# Designing a minibinder for a Larkinella response regulator receiver domain-containing protein

Target sequence: MDKEENITFYIVEDDQTDFEHIKRAIHEIQPALKIRRFLHGAALLAHLQNSQPGEYPSLIMLDFFMPVLDGLKTLQQLKANENFQQIPVVMWSGSSRPEDISQAYRLGARAFHTKPVLFEDWQEQLQTTLRYWLRTVELPHLAEC

Starting binder sequence: SAYIESLIARAKKLMDEGAGVKDLEAHLAKMGEAYRAMPEPDYDNPEDKELFEMANELAYPHYLLVQQIKALKAQ

All structures and changes in binding described here were predicted by computation, and none was confirmed by measurement.

## 1. Position 63

With valine in place of the binder's Tyr63, the first candidate was predicted to bind far less tightly than the starting design. The helix 3 tyrosine had rested against the target's Ala42, Leu45, Leu69 and Gln77. Valine reached only the first two, and the binder's Lys70 lost its hydrogen bond to Gln77. The side chain was probably too short for this largely hydrophobic patch.

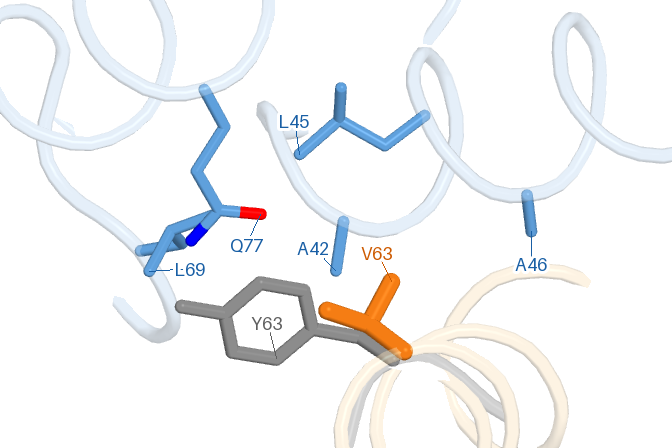
Valine (orange) in place of the binder's Tyr63 (gray), with target residues Ala42, Leu45, Leu69 and Gln77 (blue). These views use one predicted model apiece and draw its polar contacts as dashes; only those that persist from model to model count as bonds in the text.

## 2. Position 62

In a word, the prediction for tryptophan in place of the binder's His62 was worse. This helix 3 histidine had touched the target's Ala46 and Gln49 and hydrogen-bonded to Asn50. Tryptophan touched all three without that bond, and nearby contacts shifted. The double ring may have been too bulky.

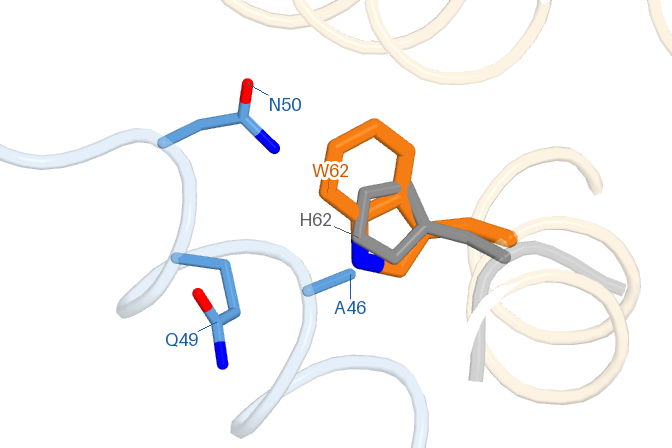
Tryptophan in place of His62, with the target's Ala46, Gln49 and Asn50.

## 3. Position 63

Histidine in place of the binder's Tyr63 left the modelled hold on the target looser. It kept contact with the target's Ala42 but lost Leu45, Leu69 and Gln77. A smaller, more polar ring seemed a poor partner for the leucines, and the starting design remained the lead.

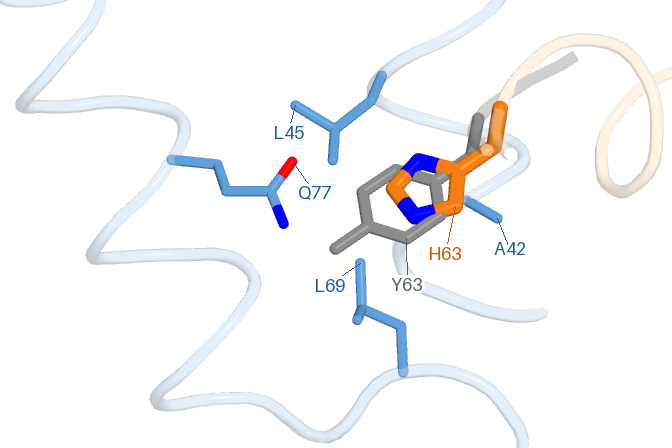
Histidine in place of Tyr63, with the target's Ala42, Leu45, Leu69 and Gln77.

## 4. Position 59

With glycine in place of its Ala59, the binder appeared in the model to bind more tightly. The alanine had pressed against the target's Ala43, whereas glycine only grazed Ala42, Ala43 and Ala46. Glycine usually destabilizes a helix, but removing the methyl group may have let helix 3 settle closer to this flat surface. The candidate became the current lead.

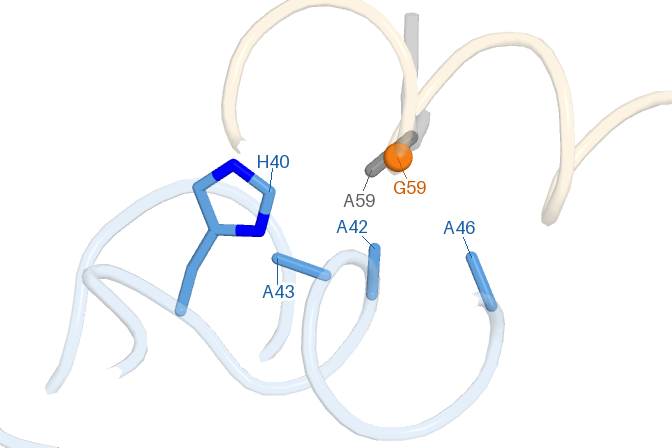
Glycine in place of Ala59, with the target's His40, Ala42, Ala43 and Ala46.

## 5. Position 23

The variant with alanine in place of the binder's Asp23 was expected to bind about as well as the current lead. Neither residue at this helix 2 position made lasting contact with the target, and the substitution was not kept.

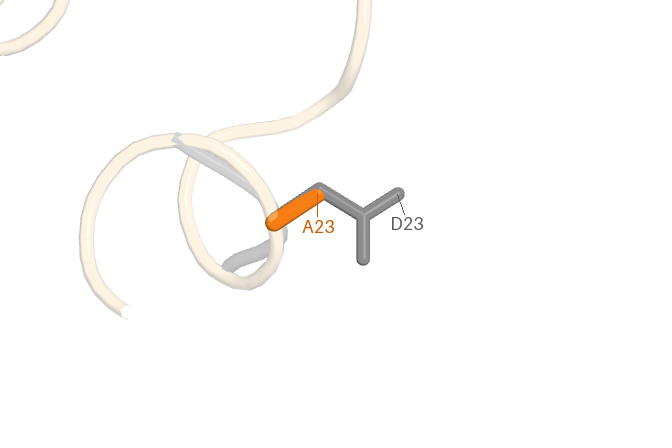
Alanine in place of Asp23, with no target residue near enough to draw.

## 6. Positions 43, 52 and 56

This candidate put phenylalanine in place of the binder's Tyr43, aspartate in place of Phe52 and leucine in place of Asn56. The computed verdict was far worse.

Tyr43, in a loop, had touched the target's Phe19, Arg36 and Arg37 and hydrogen-bonded to the Arg37 backbone. Phenylalanine, lacking the hydroxyl, lost that bond and traded Arg36 for Ile35. On helix 3, Phe52 had covered the target's Arg37 and Leu39, while aspartate touched only Leu39. Leu56 met the target's His40 and Val68 but lost the asparagine's hydrogen bonds to the Leu39 backbone and His40. No single substitution could be blamed.

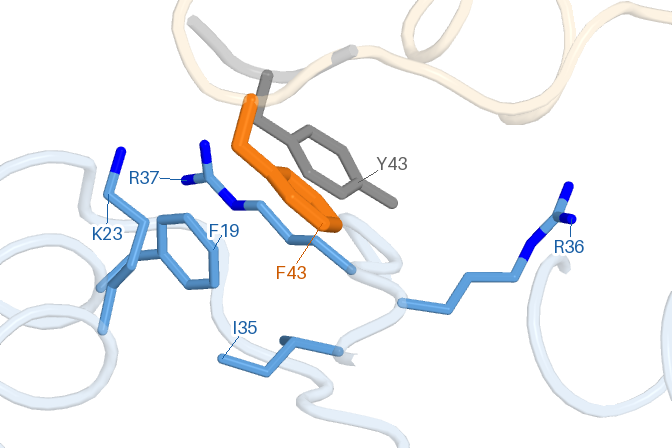
Phenylalanine in place of Tyr43, with the target's Phe19, Lys23, Ile35, Arg36 and Arg37.

## 7. Positions 36, 43 and 52

Serine in place of the binder's Arg36, aspartate in place of Tyr43 and leucine in place of Phe52 together left the predicted hold far looser. On helix 2, serine exchanged the arginine's packing against the target's Asn50 for a hydrogen bond to its backbone. Asp43 touched only the target's Phe19, while Leu52 still reached Arg37 and Leu39. Shrinking all three side chains probably buried less surface, though their separate effects were unresolved.

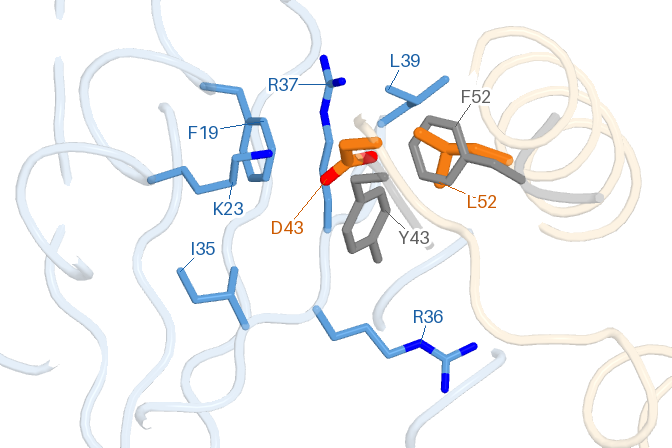
Aspartate in place of Tyr43 and leucine in place of Phe52, with the target's Phe19, Arg36, Arg37 and Leu39.

## 8. Position 68

With arginine in place of its Gln68, the binder appeared to bind about as tightly in the model. Neither side chain engaged the target consistently from this spot on helix 3, so the added charge apparently found no partner. The current lead stood.

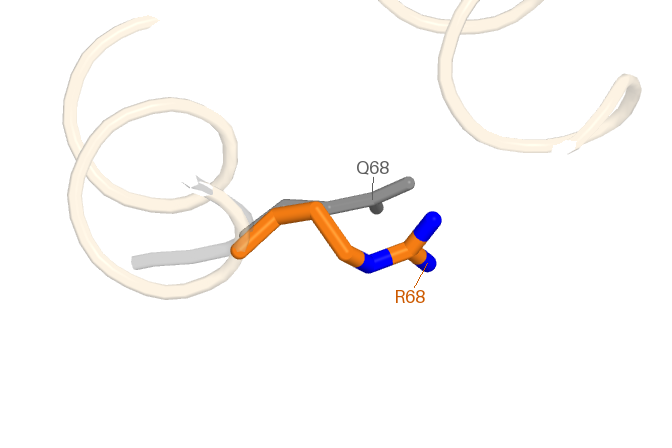
Arginine in place of Gln68, with no target residue within drawing range.

## 9. Position 55

The variant with glutamine in place of the binder's Ala55 was predicted to bind more tightly than the current lead. The helix 3 alanine had made no stable target contact, and glutamine only brushed the target's Arg36. The binder's Tyr35 gained a hydrogen bond to the target's His47, while its Glu40 lost a salt bridge to the target's Arg36. These mixed changes did not clearly explain the gain. Gln55 joined Gly59 in the current lead.

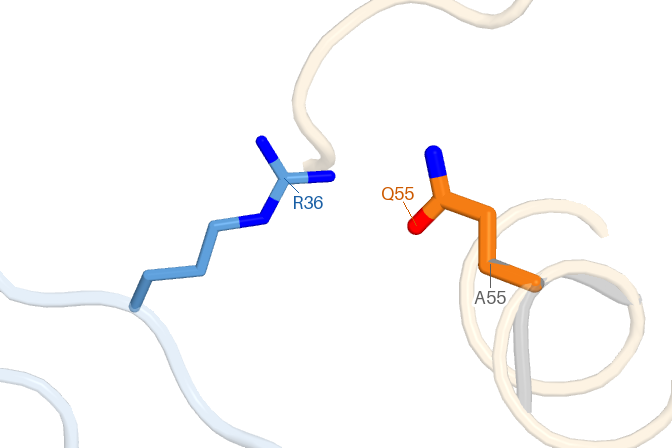
Glutamine in place of Ala55, with the target's Arg36.

## 10. Position 62

One word summed up the prediction for tyrosine in place of the binder's His62: neutral. Tyrosine preserved the contacts with the target's Ala46 and Gln49 and the hydrogen bond to Asn50, and also lay against Asn50. A single polar ring seemed to fit where tryptophan had not, but the current lead was unchanged.

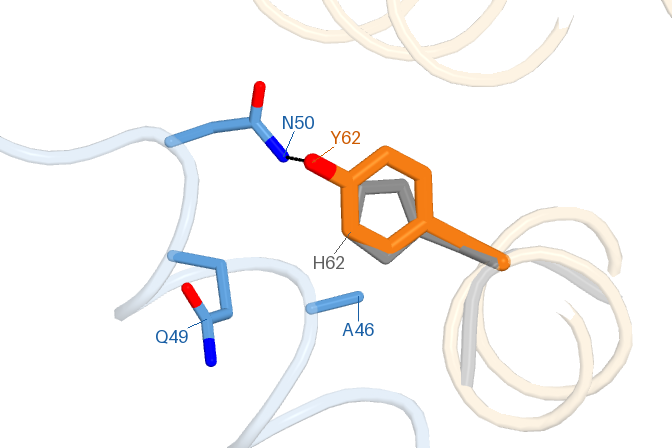
Tyrosine in place of His62, with the target's Ala46, Gln49 and Asn50.

## 11. Positions 4, 61 and 62

Valine in place of the binder's Ile4, glutamine in place of Pro61 and tyrosine in place of His62 left the computed hold tighter. Position 4, in helix 1, and position 61, in helix 3, had no persistent target contact before or after. Tyr62 lay against the target's Ala46, Gln49 and Asn50, this time without the hydrogen bond. The binder's Tyr63 replaced its Gln67 as a hydrogen-bond partner of the target's Gln77.

Since Tyr62 alone had been neutral, the gain probably required at least one of the other substitutions. Proline disrupts helical hydrogen bonding, so its removal may have steadied helix 3, but this was not tested separately. All three were carried forward.

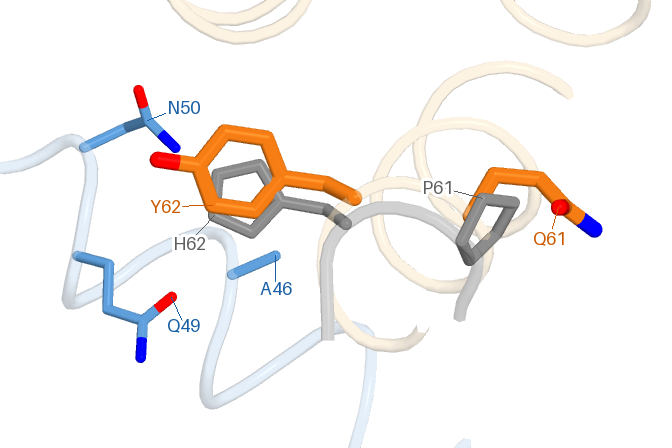
Tyrosine in place of His62 and glutamine in place of Pro61, with the target's Ala46, Gln49 and Asn50.

## 12. Position 40

With glutamine in place of its Glu40, the binder's predicted binding appeared about as tight as before. This loop residue still touched the target's Arg36 and added a hydrogen bond to the Ile35 backbone. The negative charge seemed dispensable, and the current lead stayed.

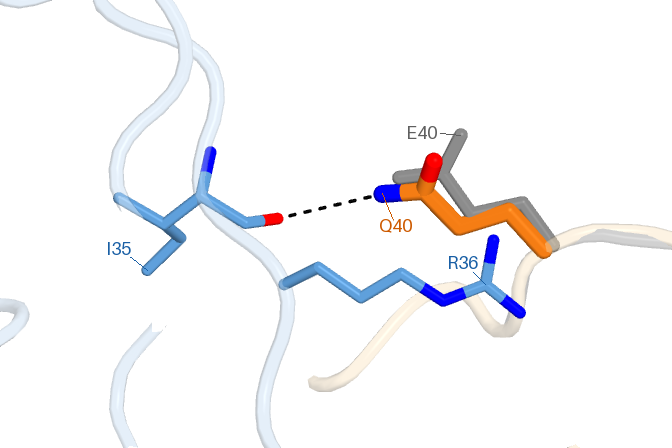
Glutamine in place of Glu40, with the target's Ile35 and Arg36.

## 13. Positions 35, 36 and 49

The variant with glutamine in place of each of the binder's Tyr35, Arg36 and Lys49 was expected to bind less tightly than the current lead. Tyr35, on helix 2, had hydrogen-bonded to the target's His47 and leaned against His47 and Asn50. Gln35 offered only a hydrogen bond to the target's Ala46 backbone. Gln36 still touched and hydrogen-bonded to Asn50, and position 49 remained off the interface. Losing the aromatic ring was a plausible but unisolated cause, and the candidate was dropped.

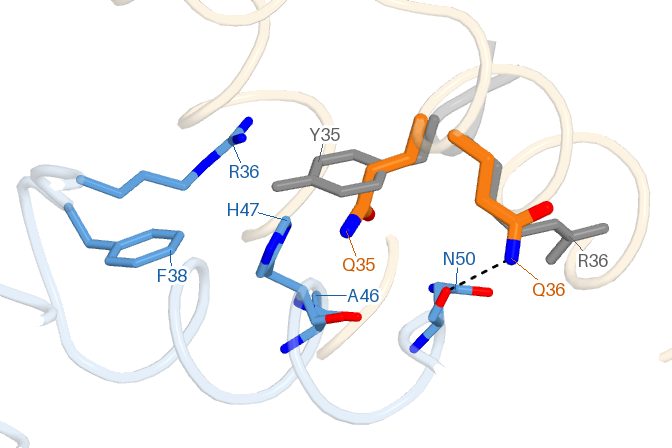
Glutamine in place of both Tyr35 and Arg36, with the target's Ala46, His47 and Asn50.

## 14. Position 63

For phenylalanine in place of the binder's Tyr63, the one-word forecast was neutral, and the current lead was retained. The ring still covered the target's Ala42, Leu45 and Leu69, although it lost all contact with Gln77. Taken with valine and histidine, this suggested that a large hydrophobic ring mattered more than the hydroxyl.

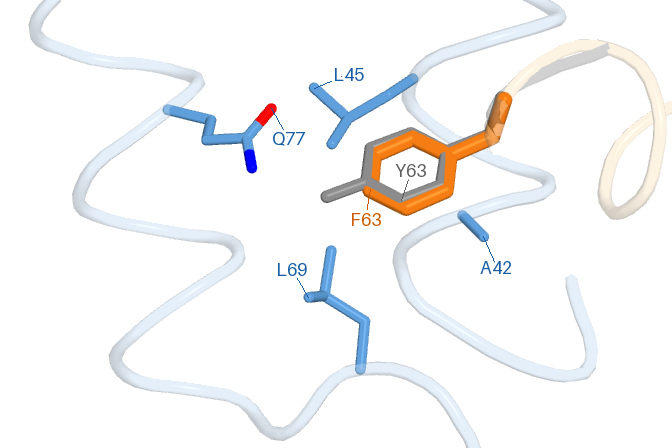
Phenylalanine in place of Tyr63, with the target's Ala42, Leu45, Leu69 and Gln77.

## 15. Position 52

Arginine in place of the binder's Phe52 left the modelled hold far looser than the current lead's. The contacts with the target's Arg37 and Leu39 vanished, and arginine formed no stable replacements. It probably suffered both from losing hydrophobic packing and from bringing a positive charge near Arg37.

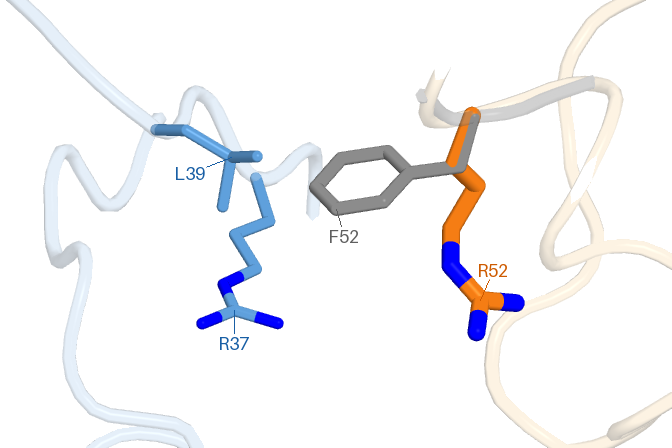
Arginine in place of Phe52, with the target's Arg37 and Leu39.

## 16. Position 43

With valine in place of its Tyr43, the binder appeared to bind about as tightly in the prediction, so the substitution was not adopted. Valine lost the target's Arg36 and Arg37, kept Phe19, and gained Ile35 and Lys23, the latter with a hydrogen bond from the binder's backbone. The binder's Glu40 also regained its salt bridge to the target's Arg36. The loop seemed able to compensate through other contacts.

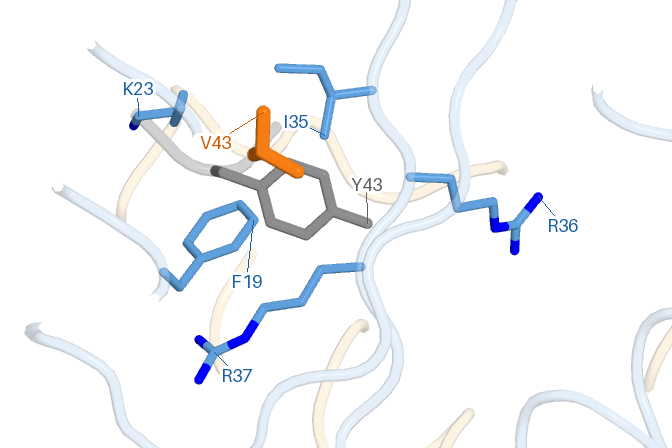
Valine in place of Tyr43, with the target's Phe19, Lys23, Ile35, Arg36 and Arg37.

## What the predictions favored

The best design was candidate 11, carrying Val4, Gln55, Gly59, Gln61 and Tyr62. It was predicted to bind far better than the starting design, with a confidently modelled interface.

Final binder sequence: SAYVESLIARAKKLMDEGAGVKDLEAHLAKMGEAYRAMPEPDYDNPEDKELFEMQNELGYQYYLLVQQIKALKAQ

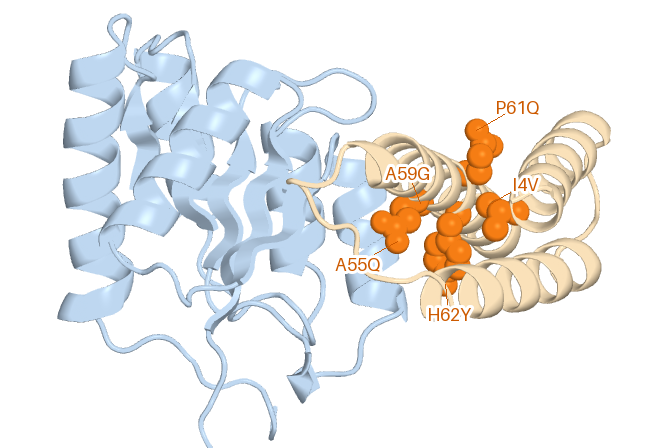
The final complex, with the target pale blue, the binder pale orange and the changed side chains as orange spheres.

The predictions favored two aromatic anchors on the binder: phenylalanine at 52 against the target's Arg37 and Leu39, and tyrosine or phenylalanine at 63 over Ala42, Leu45 and Leu69. Between them, the binder did best with glutamine at 55, glycine at 59 facing the target's alanines, and histidine or tyrosine at 62 beside Asn50. Replacing its Pro61 helped, if at all, as part of a combination.

The binder's Tyr35, Arg36 and Asn56 looked worth keeping, though they were changed only in groups. Its Asp44, paired with the target's Lys23, and Tyr60, against His40 and Val68, went untested. The loop was more forgiving, accepting glutamine at 40 and valine at 43. The predictions argued against arginine at 52, tryptophan at 62, and small or polar replacements such as valine and histidine at 63.